# Fitting a minibinder to a Thioclava Hint domain protein

How can a small protein cover greasy side chains while satisfying the charges and backbone groups that lie among them? This site on a Hedgehog/Intein (Hint) domain-containing protein from Thioclava poses that problem, mixing a tryptophan and aliphatic helix surfaces with arginine, aspartate and polar loops.

Target sequence: MAVLRQVLDIDRPDAAPGDALAGGIAAGARVYTLDGALPVEFLEPGDRVVTRAGARRLRRVVSGEYAGSLIRVAPGALGHDRPGAPLLLGPATRLLMRDWRVEVIYGKREALVPAQAMVDGRYVTLGRGRARLYRLEFEAPEVIYADGVEIAAAAAQVRA

Starting binder, 64 residues: MLLLLEVYRSDDPEGRAEAVELAQRLLDAYRERARRSPEEVRENDTFRTDAEVLQEILDEDAAR

This is the structural model for those sequences.
């Protein structure tokens, strides 16, 4: 299992990416907030974002131009019409998944899976490109909804 | 699942053996899900594309 653990990132469920934007979501993704589904580029610190644990106040937004590997998730590819539109992600962006694959690979009913591990070449595709990516950060780790897909959001690192 | 196929096709015999073992476990789980919830499998495009890759690993290994 040592080779598969490294390739599938089994032992690093919350590892930070080397490039901070590699874990982001692209402009245009609609994030669920108490004010509705808003494009991620409209979000500001203090906004109340819908998370699995309830509404949480957005603490920080990290954004910028990203050039590199990008992961495209086709509309509806993840079942139940999710995502509702094409969703463009950094390769390290983690999705909360709960299906037969996760149960076998991770030994859990659900897991945070990096987008690059989900590439199948047809519905989840890897390409090289440019996009403005956004990472949303909260006081504690959260799971948010982008076009209906559950996306991990890290805690803000507040350096004194 | 394309990462698992890459491991299978590598020059690492341990990684190849691990990939075959995992592919069999994954395909067994897929077949159980397809038996119990065929509508869910029809609705989830990546379930079928992944199952095809898993079957390819097993078929290639059987032909060796």
């Amino acid at each position: 299992m040592a080779v598969l653990r490294q390739v599938l990132d089994i032992d690093r469920p919350d590892a930070a990416p080397g490039d901070a934007l590699a874990g982001g979501i692209a402009a245009g993704a609609r994030v669920y907030t108490l004010d509705g589904a808003l494009p991620v580029e409209f979000l500001e610190p203090g906004d109340r974002v819908v998370t699995r644990a309830g509404a949480r106040r957005l603490r920080r937004v990290v954004s910028g131009e990203y050039a590199g590997s990008l992961i495209r998730v086709a509309p509806g590819a993840l079942g139940h019409d999710r995502p509702g539109a094409p969703l463009l992600l950094g390769p390290a962006t983690r999705l909360l998944m709960r299906d037969w694959r996760v149960e076998v690979i991770y030994g859990k009913r659900e897991a945070l899976v990096p987008a690059q591990a989900m590439v199948d070449g047809r519905y989840v595709t890897l390409g090289r490109g440019r996009a403005r990516l956004y990472r949303l950060e909260f006081e504690a780790p959260e799971v948010i909804y982008a076009d209906g897909v559950e996306i991990a959001a890290a805690a803000a690192q507040v350096r004194a | 699942m394309l990462l698992l196929l890459e491991v299978y096709r590598s020059d690492d015999p341990e990684g190849r053996a691990e990939a075959v073992e995992l592919a069999q476990r994954l395909l067994d789980a897929y077949r159980e899900r397809a038996r119990r919830s065929p509508e869910e499998v029809r609705e989830n495009d990546t379930f079928r594309t992944d199952a095809e890759v898993l079957q390819e690993i097993l078929d290639e290994d059987a032909a060796r």

Every structure here, and every verdict on binding, is computed rather than measured. Each mutant is made from, and compared with, the current lead, which is initially the starting binder. Mutations are always in the binder, and target residues are marked as such.

## Leu22Tyr

Leu22, in helix 2, rests against target Leu4. Does Leu22Tyr raise, lower or preserve binding?

Prediction: It lowers binding sharply. The mutant cannot be placed reliably on the target, so its contacts are unknown. A rigid phenol may be too bulky for this leucine-to-leucine fit.

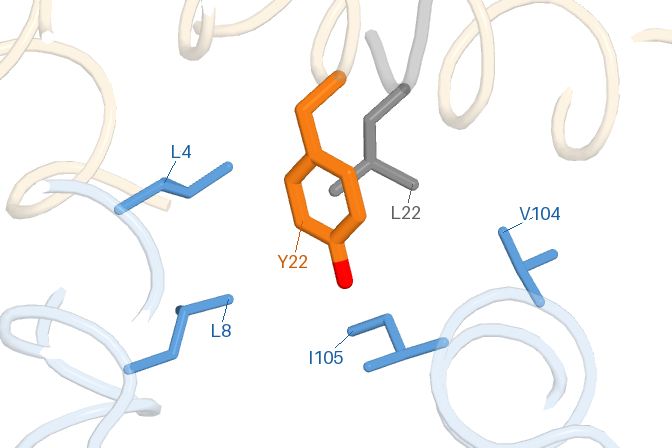
Leu22Tyr, with the old side chain gray, the new one orange, and target Leu4, Leu8, Val104 and Ile105 blue. Each close-up shows one of several predicted models, with close polar atoms joined by dashes; the text follows the consensus of the predictions, so the two can differ.

## Thr46Ser

Thr46, in helix 4, hydrogen-bonds to target Arg101. Is Thr46Ser likely to harm binding?

Prediction: Yes, likely very harmful. No dependable complex emerges. Serine keeps the hydroxyl but lacks the methyl group, which suggests that the methyl fills space or helps aim the hydrogen bond.

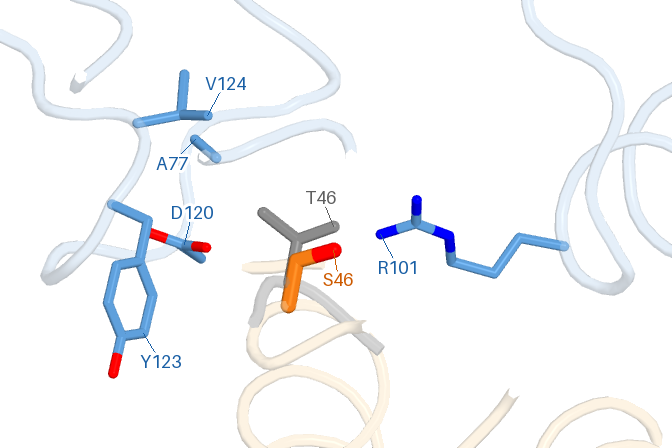
Thr46Ser among target Ala77, Arg101, Asp120 and Tyr123.

## Asn44Tyr

The loop residue Asn44 hydrogen-bonds to the backbone of target Gly79. If we make Asn44Tyr, do we lose affinity?

Prediction: Yes, modelled affinity falls steeply, and the binding geometry becomes uncertain. A compact amide can approach a backbone closely, where a large ring probably cannot.

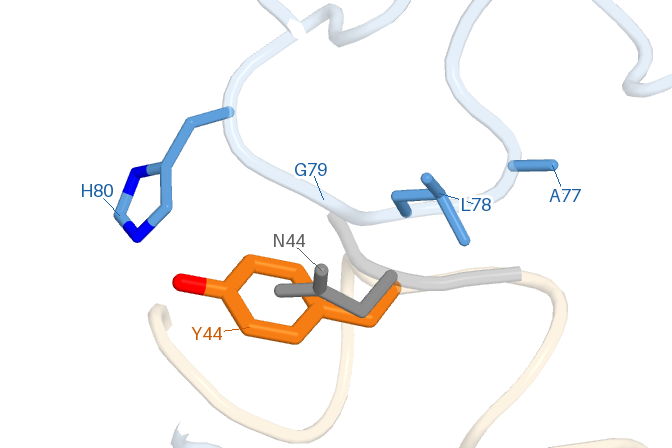
Asn44Tyr beside target Ala77, Leu78, Gly79 and His80.

## Leu2Asn

Leu2, in helix 1, lies against target Asp120. Is this binder improved by Leu2Asn?

Prediction: It appears not; binding worsens greatly, with no trustworthy bound arrangement. Although an amide could pair with aspartate, asparagine offers less nonpolar surface and suits helices poorly. Either drawback might matter.

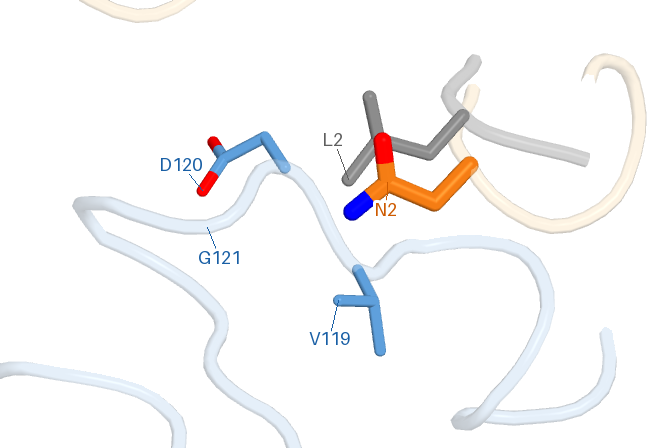
Leu2Asn near target Val119, Asp120 and Gly121.

## Ala19Met+Tyr30Val+Asp45Met

In helix 2, Ala19 grazes target Leu4 and Tyr30 leans on target Trp100. Asp45, in helix 4, meets target Tyr123. True or false: Ala19Met+Tyr30Val+Asp45Met strengthens binding.

Prediction: False; binding gets much weaker. The new side chains cannot be located with confidence. Removing an aromatic neighbour of the tryptophan is a plausible cost, but the three effects cannot be separated.

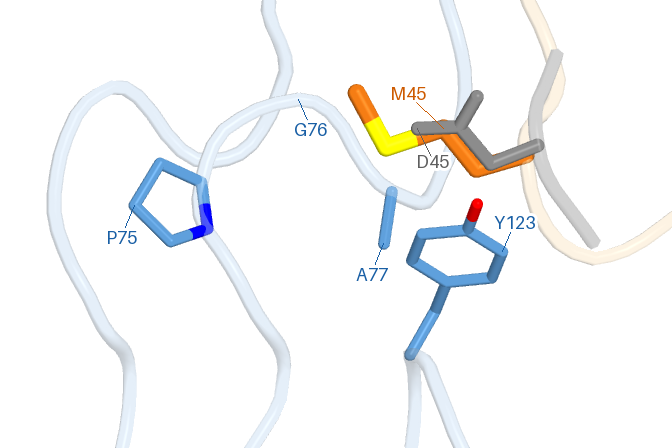
Asp45Met with target Pro75, Gly76, Ala77 and Tyr123.

## Arg33Glu

Arg33, in helix 2, contacts target Trp100. Is the charge reversal Arg33Glu favourable or unfavourable for binding?

Prediction: Favourable, and this mutant becomes the current lead. Glu33 still contacts the tryptophan. Elsewhere, binder Glu40 gains a hydrogen bond to target His80, and binder Glu43 to that histidine's backbone, while binder Asn44 switches its backbone partner from target Gly79 to Leu78. The local contact does not explain the gain, which may come from better seating of this neighbouring stretch.

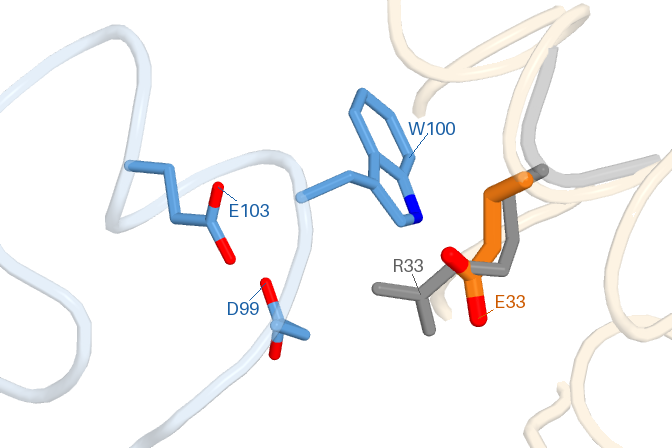
Arg33Glu beside target Asp99, Trp100 and Glu103.

## Glu18Ile

Glu18, in helix 2, hydrogen-bonds to the backbone of target Met1 and touches target Met1 and Leu4. Does Glu18Ile raise, lower or preserve binding?

Prediction: It lowers binding severely, leaving no convincing placement. A carboxylate suits the exposed backbone NH groups at the start of a helix, and isoleucine presumably leaves that part of the target unsatisfied.

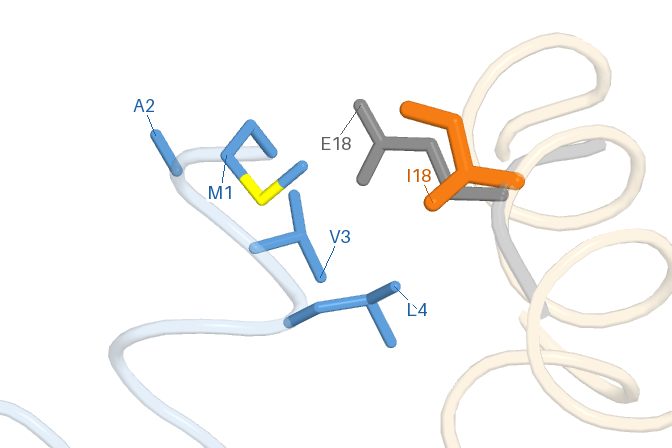
Glu18Ile, laid onto the current lead's pose, with target Met1, Ala2, Val3 and Leu4.

## Thr49Lys

Thr49, in helix 4, hydrogen-bonds to target Asp120 and nestles against it and target Arg122 and Tyr123. Is Thr49Lys likely to harm binding?

Prediction: Yes, and by a wide margin. The complex is too uncertain to read. Lysine could in principle pair with the aspartate, but it may crowd this spot or be repelled by the arginine.

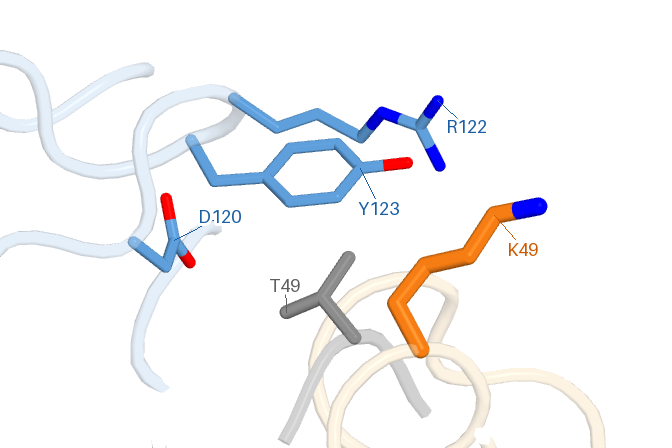
Thr49Lys facing target Asp120, Arg122 and Tyr123.

## Met1Asp+Leu3Tyr+Asn44Thr

The binder's terminal Met1 lies along target Arg101, and its Leu3, in helix 1, touches target Val7 and Ala117. Binder Asn44 contacts target Leu78 and hydrogen-bonds to its backbone. If we make Met1Asp+Leu3Tyr+Asn44Thr, do we lose affinity?

Prediction: Yes, expected affinity drops a long way, and no clear binding mode remains. Lost nonpolar packing, crowding by the ring and a shorter reach from the loop could each contribute.

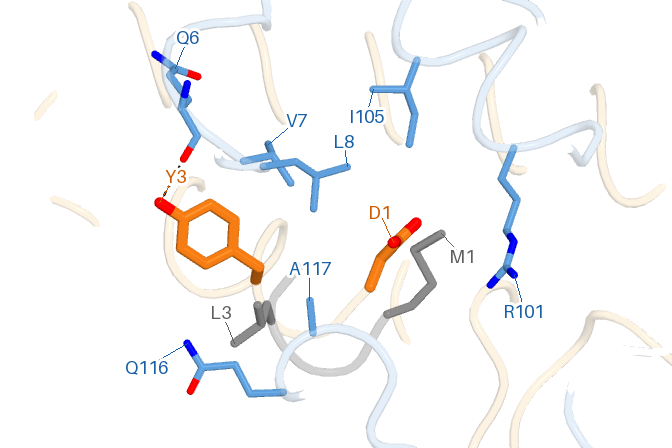
Leu3Tyr and Met1Asp among target Val7, Arg101, Ile105 and Ala117.

## Leu3Ile+Glu18Lys+Ala29Arg

Binder Leu3 touches target Val7 and Ala117, binder Glu18 bonds to the backbone of target Met1, and Ala29, in helix 2, sits against target Trp100. Is this binder improved by Leu3Ile+Glu18Lys+Ala29Arg?

Prediction: It appears not; binding worsens markedly. Ile3 keeps only target Val7, and Lys18 touches target Leu4 without the backbone bond. Binder Glu43 also loses its bond to target His80. Arg29 stays on the tryptophan and adds a salt bridge to target Glu103, which evidently does not compensate. Given Glu18Ile, losing the carboxylate is a reasonable suspect.

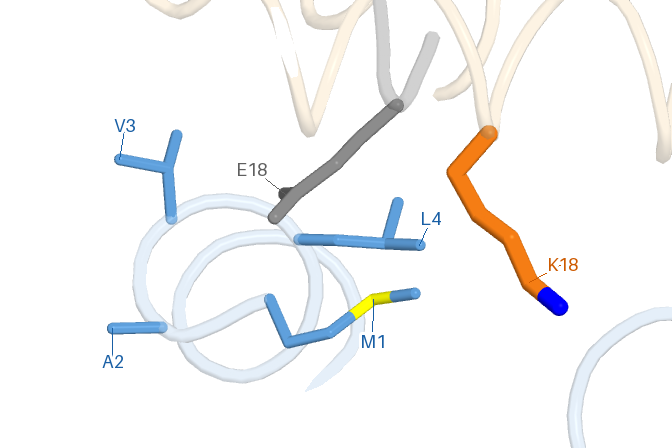
Glu18Lys near target Met1, Ala2, Val3 and Leu4.

## Asp45Pro+Thr46His+Phe47Ser

In helix 4, Asp45 touches target Ala77 and Tyr123, bonding backbone to backbone with the alanine. Thr46 touches the same alanine and bonds to target Arg101, while binder Phe47 covers target Asp99, Trp100 and Arg101. True or false: Asp45Pro+Thr46His+Phe47Ser strengthens binding.

Prediction: False; binding gets far weaker. Pro45 keeps the packing but not the backbone bond. His46 retains the arginine bond and adds others to the backbones of target Ala77 and Met118, while binder Ser47 only hydrogen-bonds to the tryptophan. Binder Thr49 loses its bond to target Asp120 and its contact with target Tyr123. The missing phenyl ring or the bulkier histidine may outweigh the new bonds.

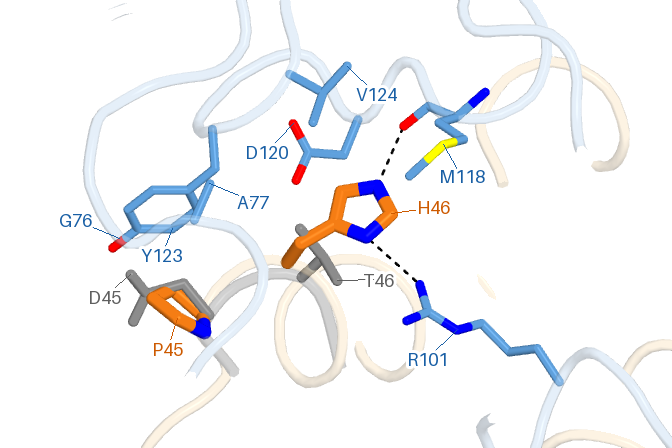
Thr46His and Asp45Pro among target Ala77, Arg101, Met118 and Tyr123.

## Val53Ile

Val53, in helix 4, makes no consistent contact with the target. Is Val53Ile favourable or unfavourable for binding?

Prediction: Favourable, so it joins Arg33Glu in the current lead. Ile53 reaches target Asp120, and binder Leu2 gains a backbone-to-backbone hydrogen bond with target Val119, although binder Thr49 loses its bond to the aspartate. The extra carbon probably closes a small gap.

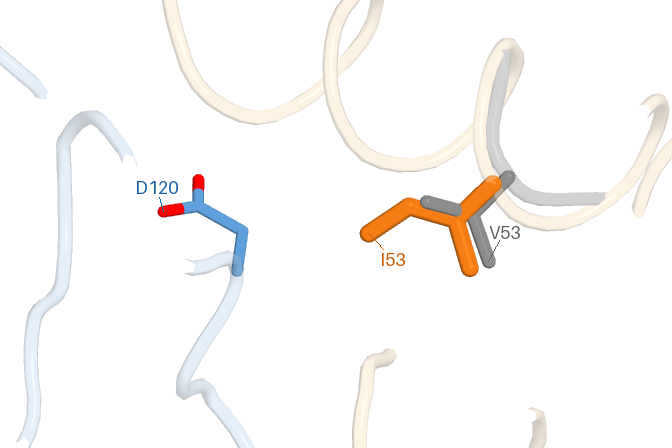
Val53Ile next to target Asp120.

## Met1Ala

Binder Met1 lies along target Arg101 and shares a backbone hydrogen bond with target Val119. Does Met1Ala raise, lower or preserve binding?

Prediction: It lowers binding greatly. Ala1 merely brushes target Ala117 and Val119, and binder Leu2 also loses its backbone bond. The long methionine side chain seems to anchor the terminus so that the backbones can pair.

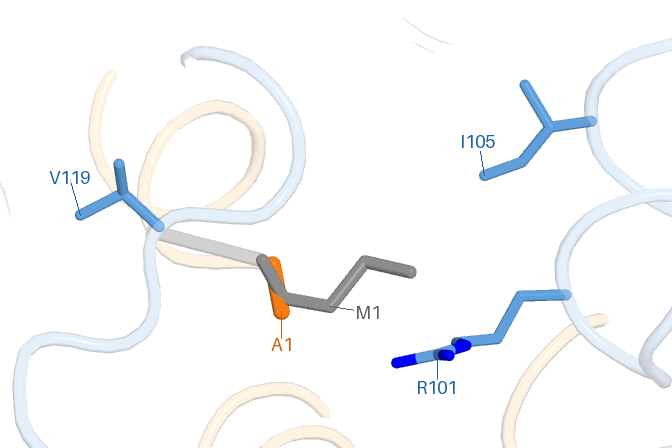
Met1Ala with target Arg101, Ile105 and Val119.

## Val7Tyr

Binder Val7, in helix 1, fits against target Leu4 and Val7. Is Val7Tyr likely to harm binding?

Prediction: No, likely neutral, and the current lead stays. Tyr7 contacts target Val3 and Val7, while binder Glu18 and Leu22 lose their packing against target Leu4. The ring appears to trade one set of contacts for another.

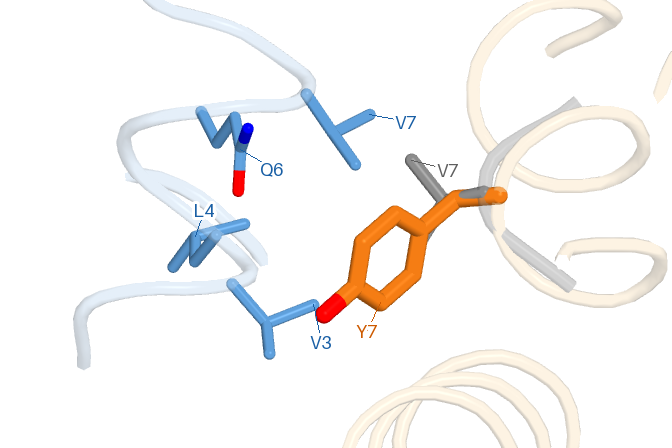
Val7Tyr against target Val3, Leu4, Gln6 and Val7.

## Tyr30Trp

Tyr30 presents its ring from helix 2 to target Trp100. If we make Tyr30Trp, do we lose affinity?

Prediction: Yes, computed affinity falls heavily, and the binder's position becomes unreliable. Being aromatic is apparently not enough, perhaps because the wider indole does not fit.

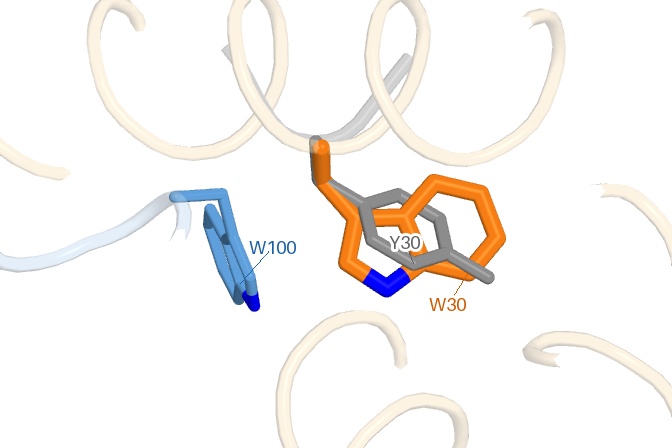
Tyr30Trp beside target Trp100.

## Val7Ile

Binder Val7 contacts target Leu4 and Val7, and isoleucine would lengthen it by one carbon. Is this binder improved by Val7Ile?

Prediction: It appears not; binding hardly changes, and valine is kept. Ile7 only skims target Val7, and binder Leu3 loses contact with that residue. Together with Val7Tyr, this suggests a tolerant position.

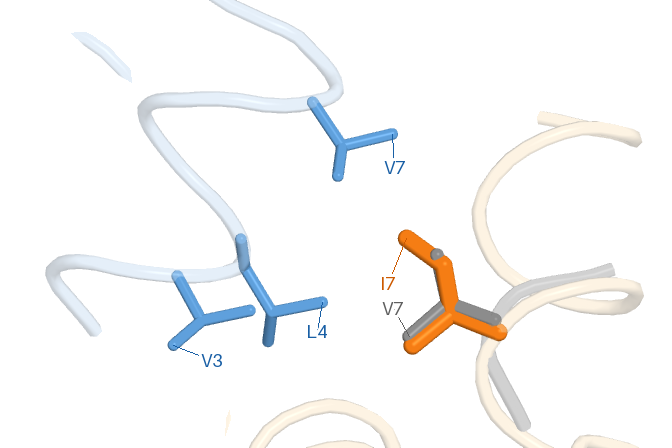
Val7Ile near target Val3, Leu4 and Val7.

## Asp12Asn+Asp45Pro+Thr49Ala

Asp12, in a binder loop, grazes target Val3. Binder Asp45 touches target Ala77 and Tyr123, with a backbone bond to the alanine, and binder Thr49 touches target Asp120 and Tyr123. True or false: Asp12Asn+Asp45Pro+Thr49Ala strengthens binding.

Prediction: True, binding improves, and all three mutations enter the current lead. Asn12 remains peripheral, while Pro45 and Ala49 keep the same packing partners. The backbone bond at position 45 disappears, as do bonds from binder Glu40, Glu43 and Asn44 to the target loop, so the contacts do not explain the gain. Proline may stiffen the start of helix 4 and alanine may stabilise its middle, but no single mutation can be credited. Proline's presence here suggests that the trouble in Asp45Pro+Thr46His+Phe47Ser involves its partners.

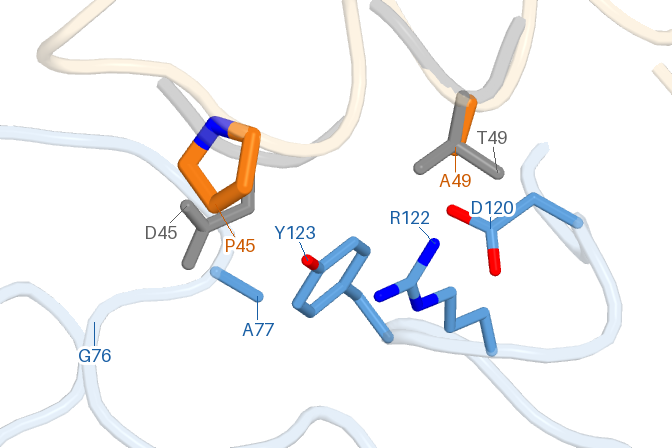
Asp45Pro and Thr49Ala with target Ala77, Asp120, Arg122 and Tyr123.

## Gly15Ile+Tyr30Phe+Pro45Val

In helix 2, Gly15 scarcely reaches target Val3 and Tyr30 leans on target Trp100. Binder Pro45 meets target Ala77 and Tyr123. Is Gly15Ile+Tyr30Phe+Pro45Val favourable or unfavourable for binding?

Prediction: Neither; it looks neutral, and the current lead is retained. Ile15 brushes target Val3 and Gln6, Phe30 keeps the tryptophan contact, and Val45 keeps its packing while restoring the backbone bond to target Ala77. Bonds to target His80 return, but contacts with target Leu4 are lost, so gains and losses may cancel.

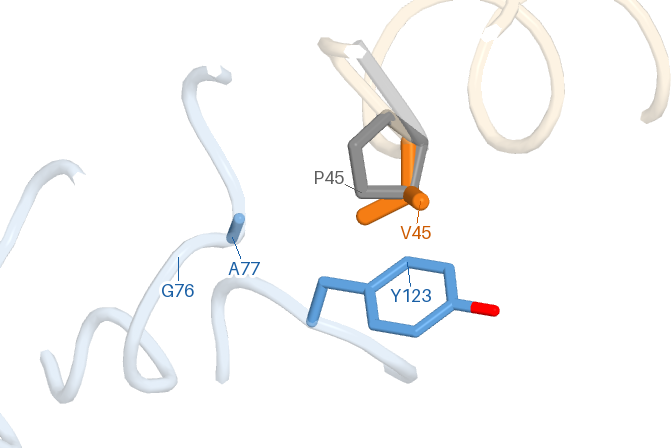
Pro45Val beside target Gly76, Ala77 and Tyr123.

## What this target wants from a binder

The best design overall carries Asp12Asn+Arg33Glu+Asp45Pro+Thr49Ala+Val53Ile. It is predicted to bind far better than the starting binder, with a confidently modelled interface.

Final sequence: MLLLLEVYRSDNPEGRAEAVELAQRLLDAYREEARRSPEEVRENPTFRADAEILQEILDEDAAR

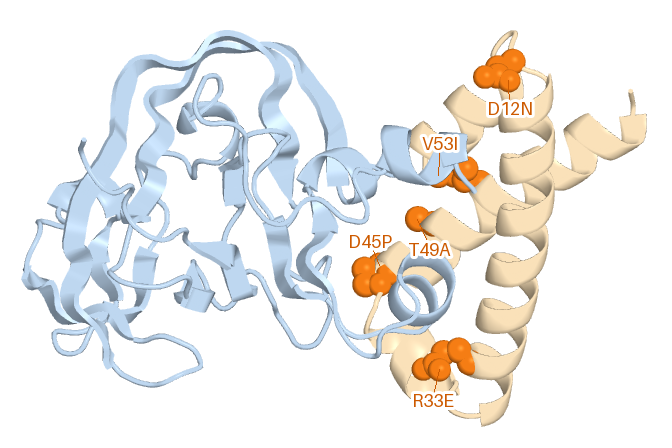
The whole final complex, with the target pale blue, the binder pale orange and side chains that differ from the start as orange spheres.

The predictions favour a largely nonpolar cover for target Trp100, built from binder Leu26, Ala29, Tyr30, Phe47 and Leu54, with glutamate preferred to arginine at position 33. A single aromatic ring seems to suit position 30. Target Arg101 is met by the long side chain of binder Met1, a hydrogen bond from binder Thr46 and a salt bridge from binder Asp50. Of these, Leu26, Asp50 and Leu54 are never varied, so their roles rest on modelled contacts alone.

At the target's N-terminus, the predictions favour binder Glu18 to satisfy the backbone and binder Leu22 to meet target Leu4, while binder position 7 allows some variety. Around target Asp120 and Tyr123 they favour nonpolar binder residues: leucine at 2, isoleucine at 53, a small side chain at 49 and a compact one, such as proline, at 45.

They argue against larger rings at binder positions 22, 30 and 44, trimming Met1 or Thr46, asparagine at 2, lysine at 49 and removing the carboxylate at 18. Across these models, preserving a close fit appears to matter more than adding hydrogen bonds or salt bridges.